# An antibody interface on a bacterial Trm112 family protein

The surface covered by this antibody Fv consists of a short helix near the target's N-terminus, the loop that follows it, and a later stretch in which acidic residues flank a run of hydrophobic ones. The target is a bacterial Trm112 family protein, possibly a single domain of it.

Target sequence: MALQPWFAQLLVCPESKKPLIYFRDENFLFCPDSKLKYRIEDDIPVLLVDEAERLSDERVAELLAAAREQGLVS

Starting design: VH: EVQLLESGGGLVQPGGSLRLSCAASGFTFRRYIMSWVRQAPGKGLEWVSAIISGGVSTYYADSVKGRFTISRDNSKNTLYLQMNSLRAEDTAVYYCARVLKADLGSFDLWGRGTLVTVSS VL: QSVLTQPPSVSAAPGQKVTISCSGSSSKSKDGVISWYQQLPGTAPKLLIYDNNKRPSGIPDRFSGSKSGTSATLGITGLQTGDEADYYCGTFDISLRVTVFGGGTKLTVL

Backbone model:
């Protein structure tokens, strides 16, 4: 299940403390500053650094480009 | 058995401090959003605070903002409420509650509560 | 402050049906959902209904919920004396970023 948009907007990255980008269709949360991807499991965001996927610089650039294309960032 | 058990309540004078604890068992505590809800004697339920699984995103009722701090220790399966600058109107039973998934208004597991009395 | 209004009390005979209303300000009506709690005397609240109309496991189907606009209703059929309790509605107010409970409704089974 997808997070409600208003709820996703409340979330911050536990490592960087910056806002997270929510990719609704793929159903995950992304922090460009910490280069971390957080999953959602049973409709609960798993905001735990030790369970997050660490992303390559290339993947971060891809996700930032996708976020701009989808209007998820200004 | 899935349960929440609050402790740390007691009698305190106005302006004093208390720290409440809530021990969680029987579920993966670190994954859940947790909350404190209080109930003054003979009154209704009043939400106090919530904390997201990672321990960074926190939310407070206006009545406690700046005086209370919610925190968690996921390694000890424990939720905390640090209460400072206590007032008579903070007198209540304090419940530890588990948030249902990501629905911040729904609580599917409750402890028995711990009584905090703020009195001269 | 966000307000959820409930009648202070309702009553009905065993075996009958009762409804408890919960109405709120427009700030909760768009994407907000209503939960309902039963609090038996001297005990902690217990979740009866979430997401407007869903029952947790173990809650019998004689408890039901509905929501229309800014108004929600808890329905209880086949009343039993053990249903005497205080009932609260609750929601998350998106604009204020707080959780709100109604003032509570005392159900008496006569």

All structures, and all judgements of whether a change strengthens, weakens or preserves binding, come from computation rather than measurement. Binder residues carry H: for the heavy chain or L: for the light chain and are numbered sequentially along each; target residues have no prefix. Each step is compared with the baseline, the best design up to that point.

## The helix and its neighbouring loop

The first step combines H:I33->D in CDR-H1 with H:L104->A in CDR-H3, and predicted binding is far weaker. Both original side chains rest against the target's F7, whereas the variant cannot be placed reliably. Introducing a charge beside this aromatic ring while removing nonpolar bulk probably spoils the fit. The starting design remains the baseline.

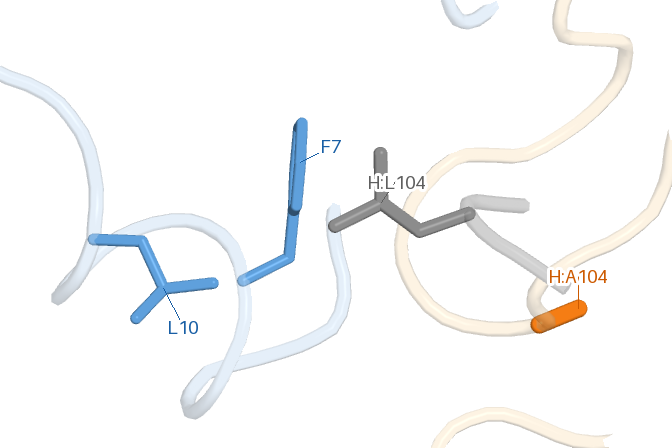
H:L104->A near F7 and L10, with the variant laid onto the earlier pose; in the close-ups, old side chains are gray, new ones orange and target residues blue. Each close-up shows one of several predicted models, with close polar atoms joined by dashes; the description keeps to bonds found in a majority of the models.

With H:I52->F and H:S57->M, both in CDR-H2, predicted affinity is higher. The phenylalanine keeps F7 and L11 but gives up L47. The methionine trades serine's hydrogen bond to the V12 backbone for contact with L10, L11 and V12. Broader nonpolar coverage appears to outweigh the losses, which include H:V56 leaving V12 and H:Y59 losing its packing and backbone hydrogen bond at L10. Both replacements enter the baseline.

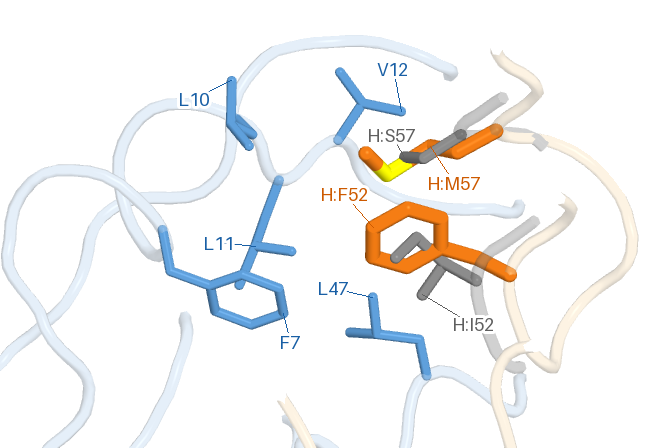
H:I52->F and H:S57->M with F7, L10, L11, V12 and L47.

The pairing of H:G54->P in CDR-H2 with H:A102->S in CDR-H3 is expected to help. Glycine only grazes L47 and L48, while proline sits against P14 and L47 and may also stiffen the loop. Serine retains alanine's contact with F7 and adds a hydrogen bond to the D43 backbone, and H:L104 now reaches W6. Either replacement could supply the gain, and both are carried forward.

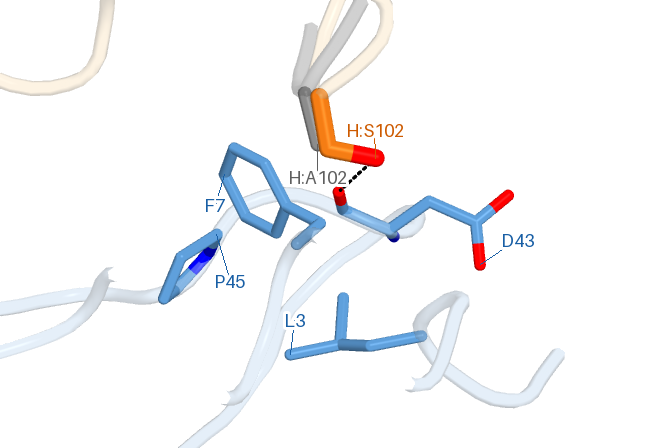
H:A102->S with L3, F7, D43 and P45.

## CDR-H1 and the acidic rim

Replacing the CDR-H1 arginines through H:R30->H and H:R31->Y weakens predicted binding. Histidine stays on L48 but forfeits the salt bridge to E51. Tyrosine stays on V46 and hydrogen-bonds to R39, but the bridges from this position to E41 and E51 disappear, as does the H:S102 hydrogen bond. Leaving the rim's glutamates without charged partners may be the cost, and the baseline stands.

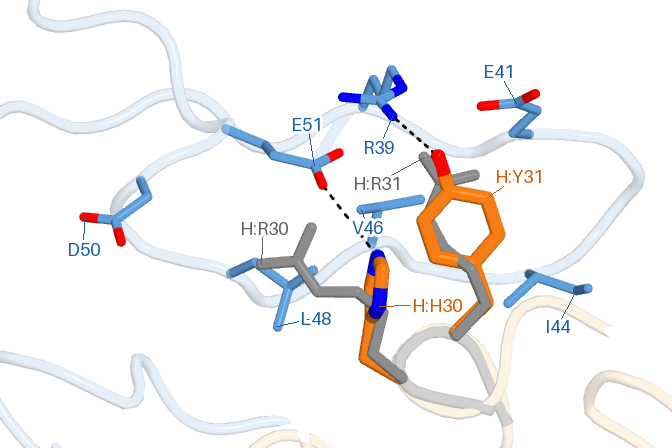
H:R30->H and H:R31->Y with R39, E41, I44, V46, L48, D50 and E51.

A design carrying H:R31->I and, in CDR-H2, H:V56->L is predicted to bind more tightly. Isoleucine also abandons the bridges to E41 and E51, but it covers I44 as well as V46 and removes a positive charge from beside R39. H:R30 keeps its bridge to E51, although it now lies near R39 itself. Leucine lies against V12 and K17, where valine meets P14 and K17, and H:K101 gains packing against D43. Nonpolar contact thus seems a workable substitute for charge at H:31, and both replacements join the baseline.

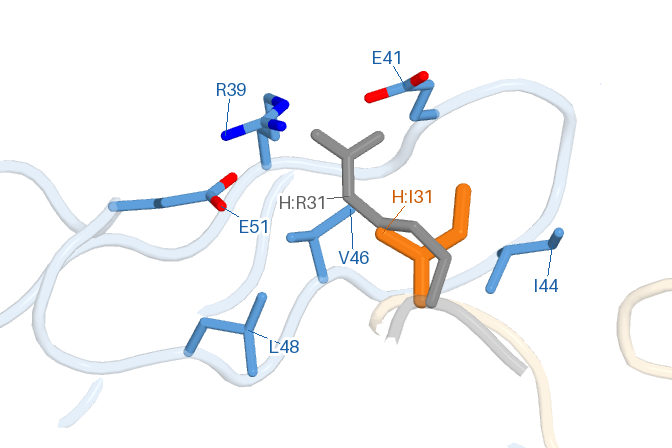
H:R31->I with R39, E41, I44, V46, L48 and E51.

## The hydrophobic face and its borders

Predicted affinity is much lower after H:Y32->S and H:L104->T. Tyrosine leans on I44, whereas serine makes no lasting contact. Threonine holds F7 but loses W6, and a new contact between L:F92 and L10 does not compensate. The smaller, more polar side chains probably leave hydrophobic surface uncovered, so neither is kept.

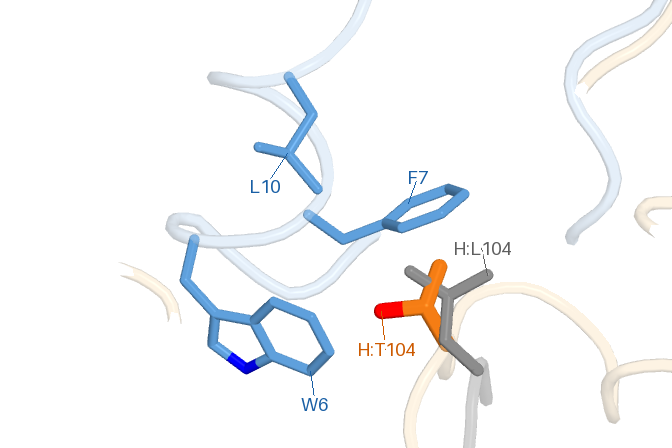
H:L104->T with W6, F7 and L10.

Together, H:L56->G and the CDR-L3 replacement L:F92->Y are predicted to be severely damaging. Glycine has no side chain to maintain the contacts with V12 and K17, while tyrosine meets W6 just as phenylalanine does. The vacancy at H:56 is the more visible explanation, though the added hydroxyl could also contribute. The baseline is retained.

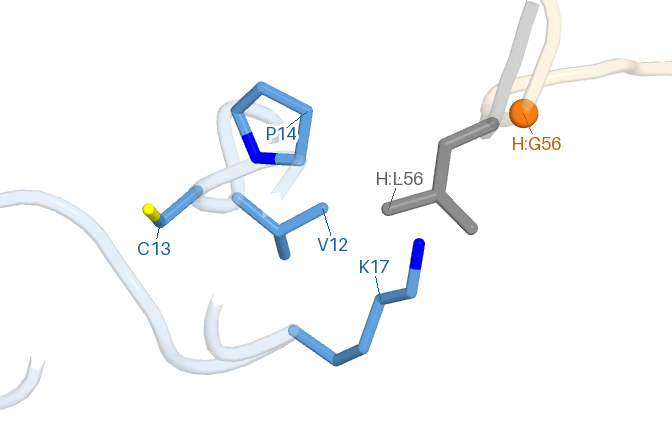
H:L56->G with V12, C13, P14 and K17.

The replacements H:I31->K and H:S102->T are predicted to be tolerated, with binding about unchanged. Lysine exchanges I44 and V46 for packing and a salt bridge at E41, at the price of a like charge near R39. Threonine keeps F7 without the backbone hydrogen bond, and H:K101 switches from packing against D43 to forming a salt bridge with it. Gains and losses apparently cancel, and the baseline does not move.

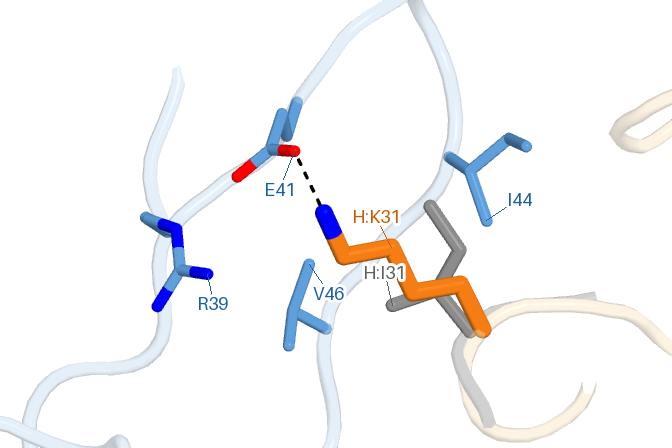
H:I31->K with R39, E41, I44 and V46.

Introducing H:F52->R with H:L104->W is expected to hurt greatly. The baseline residues cover W6, F7 and L11 between them, but the variant has no dependable binding pose. A charge among nonpolar side chains and an oversized ring are both plausible causes, and the pair is discarded.

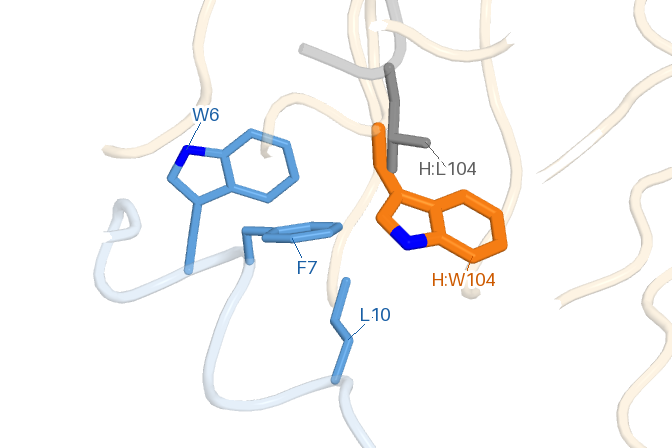
H:L104->W with W6, F7 and L10.

For H:L56->E with H:L104->M, predicted binding is weaker. Glutamate forms a salt bridge with K17 and touches P14, but releases V12. Methionine preserves the contacts with W6 and F7, and H:M57 gains L10. An exposed salt bridge may be poor compensation for nonpolar packing, or flexible methionine may fit less well than leucine. Both leucines stay.

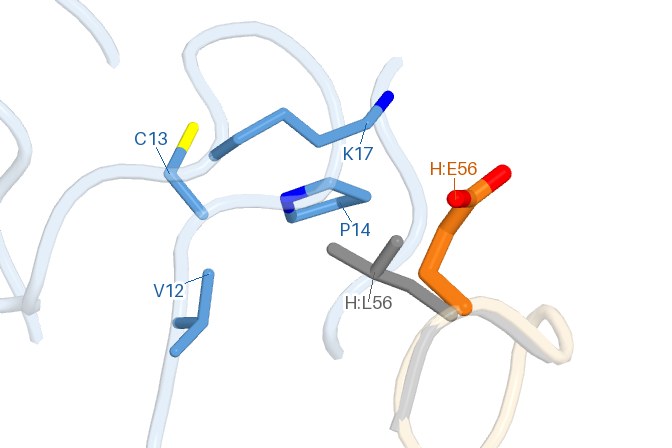
H:L56->E with V12, C13, P14 and K17.

The variant with H:I31->P and, in CDR-L3, L:I94->K is predicted to bind far more weakly. Proline merely brushes I44 and P45, losing isoleucine's hold on I44 and V46, and it may distort the loop. Lysine still lies on W6 but brings a charge to that ring. H:R30 leaves R39 and gains a bridge to D50, yet the variant does not displace the baseline.

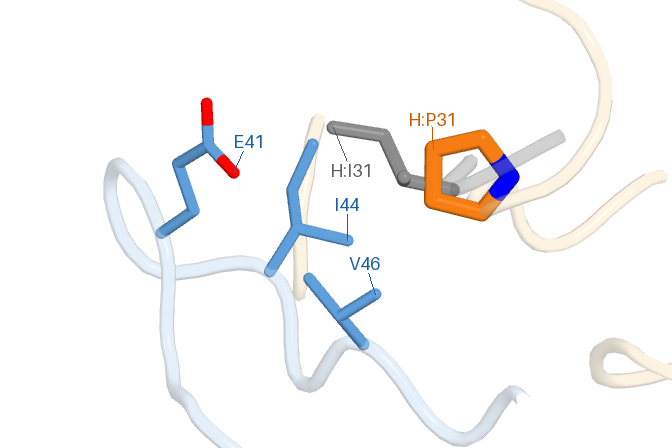
H:I31->P with E41, I44 and V46.

Combining H:I31->R with H:F52->Y lowers predicted affinity sharply. Arginine recovers its bridges to E41 and E51 but gives up I44 and again approaches R39, while H:R30 shifts from R39 to D50. Tyrosine keeps F7 and L11, although H:P54 loses L47. Since earlier baselines accommodate this arginine, a poorly placed tyrosine hydroxyl is a reasonable but unproven suspect. Neither replacement is adopted.

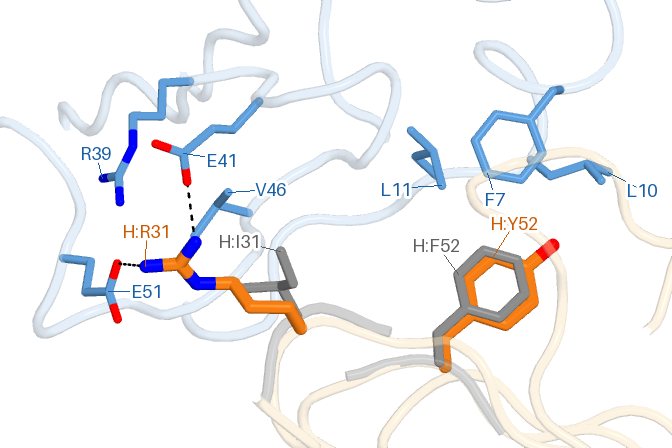
H:I31->R and H:F52->Y with F7, L10, L11, R39, E41, V46 and E51.

## CDR-H2 and the surrounding loops

Within CDR-H2, H:P54->F and H:Y59->F bring a large fall in predicted affinity. In this baseline the proline touches P14, L47 and L48; phenylalanine gains V12 but loses L48. H:59 only skims L10 with either ring, and H:M57 picks up L10. These modest shifts hardly explain the fall, which may reflect the loss of proline's backbone constraint. The baseline holds.

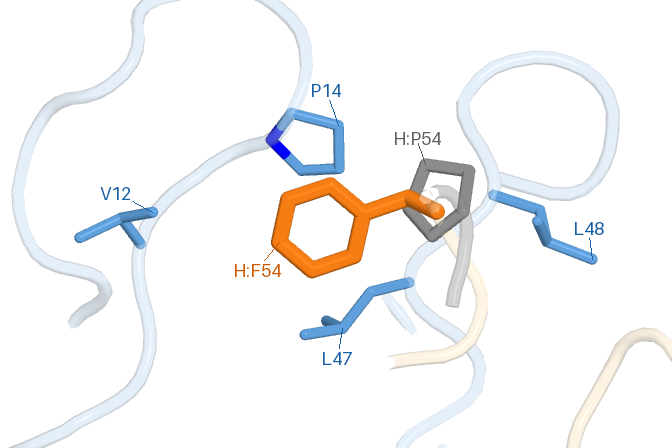
H:P54->F with V12, P14, L47 and L48.

Predicted binding is much weaker with H:L104->M and the CDR-L3 replacement L:R97->W. Here methionine keeps F7 but loses W6, while tryptophan contacts L10 as arginine does. The loss exceeds that of the earlier H:M104 variant, hinting that the bulky indole disturbs neighbouring packing. Both are set aside.

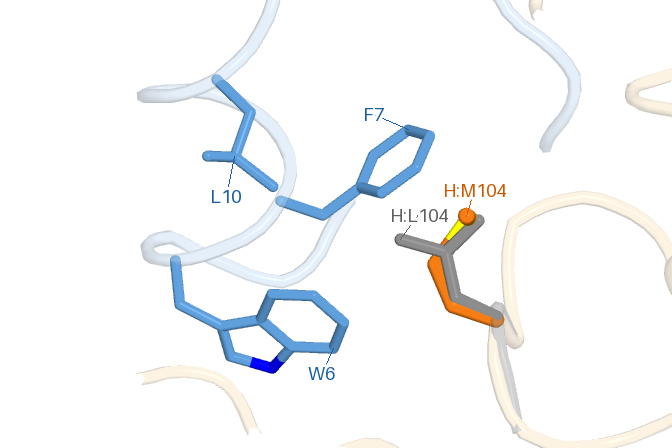
H:L104->M with W6, F7 and L10.

The step comprising H:I33->A and H:Y59->F is expected to hurt. Alanine no longer reaches F7, the marginal contact of H:59 with L10 fades, and H:L104 loses W6. Isoleucine may therefore both cover F7 and support the adjacent CDR-H3. The baseline is unchanged.

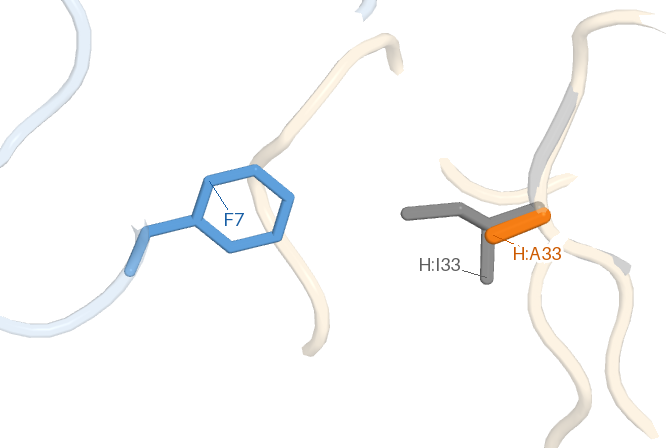
H:I33->A with F7.

With H:Y32->L and H:P54->F, the design is predicted to bind much more weakly. Leucine maintains the contact with I44, but phenylalanine again holds P14 and L47 without L48. H:I31 also loses V46, and H:R30 moves away from R39. Large losses with different partners cast suspicion on H:F54, although it is never tested alone. The baseline is kept.

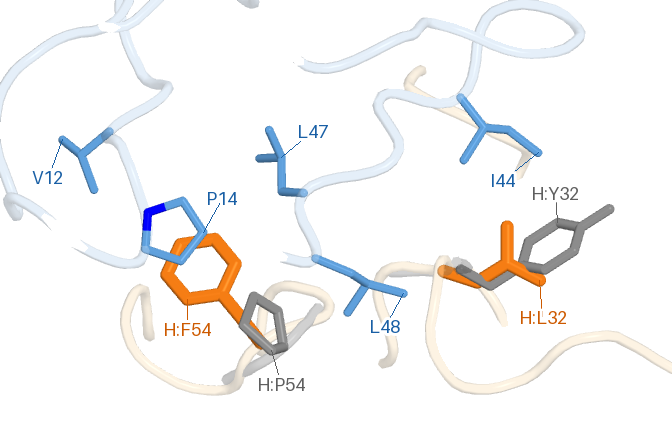
H:Y32->L and H:P54->F with V12, P14, I44, L47 and L48.

## What the surface asks of a binder

The best design carries H:R31->I, H:I52->F, H:G54->P, H:V56->L, H:S57->M and H:A102->S. Its interface is modelled with confidence, and its predicted binding is far stronger than that of the start.

Final design: VH: EVQLLESGGGLVQPGGSLRLSCAASGFTFRIYIMSWVRQAPGKGLEWVSAIFSPGLMTYYADSVKGRFTISRDNSKNTLYLQMNSLRAEDTAVYYCARVLKSDLGSFDLWGRGTLVTVSS VL: QSVLTQPPSVSAAPGQKVTISCSGSSSKSKDGVISWYQQLPGTAPKLLIYDNNKRPSGIPDRFSGSKSGTSATLGITGLQTGDEADYYCGTFDISLRVTVFGGGTKLTVL

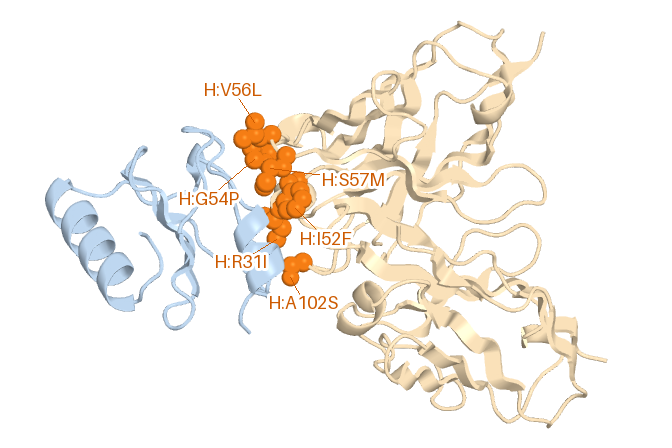
The final complex, with the target pale blue, the binder pale orange and side chains that differ from the start shown as orange spheres.

Because every step pairs replacements, preferences at single positions remain inferences. The predictions favor closely fitted nonpolar side chains over W6, F7 and L11, supplied by H:I33, H:F52 and H:L104, with L:F92 and L:I94 on W6 and L:R97 against L10. They favor compact H:P54 against P14, L47 and L48, and the aliphatic H:L56 and H:M57 over V12.

Toward the rim, the modelled preference is for H:I31 on I44 and V46, H:Y32 on I44, and a small residue such as H:S102 between F7 and the D43 backbone. Positive charge suits the edge, where H:R30 pairs with E51 and H:K101 with D42, and lysine appears acceptable at H:31.

The predictions disfavor charges or added hydroxyls on the hydrophobic face, shortened side chains at H:32, H:33, H:56 or H:104, proline at H:31, and large rings at H:54, H:104 or L:97. On this surface, a new salt bridge is not expected to help reliably when it costs nonpolar contact.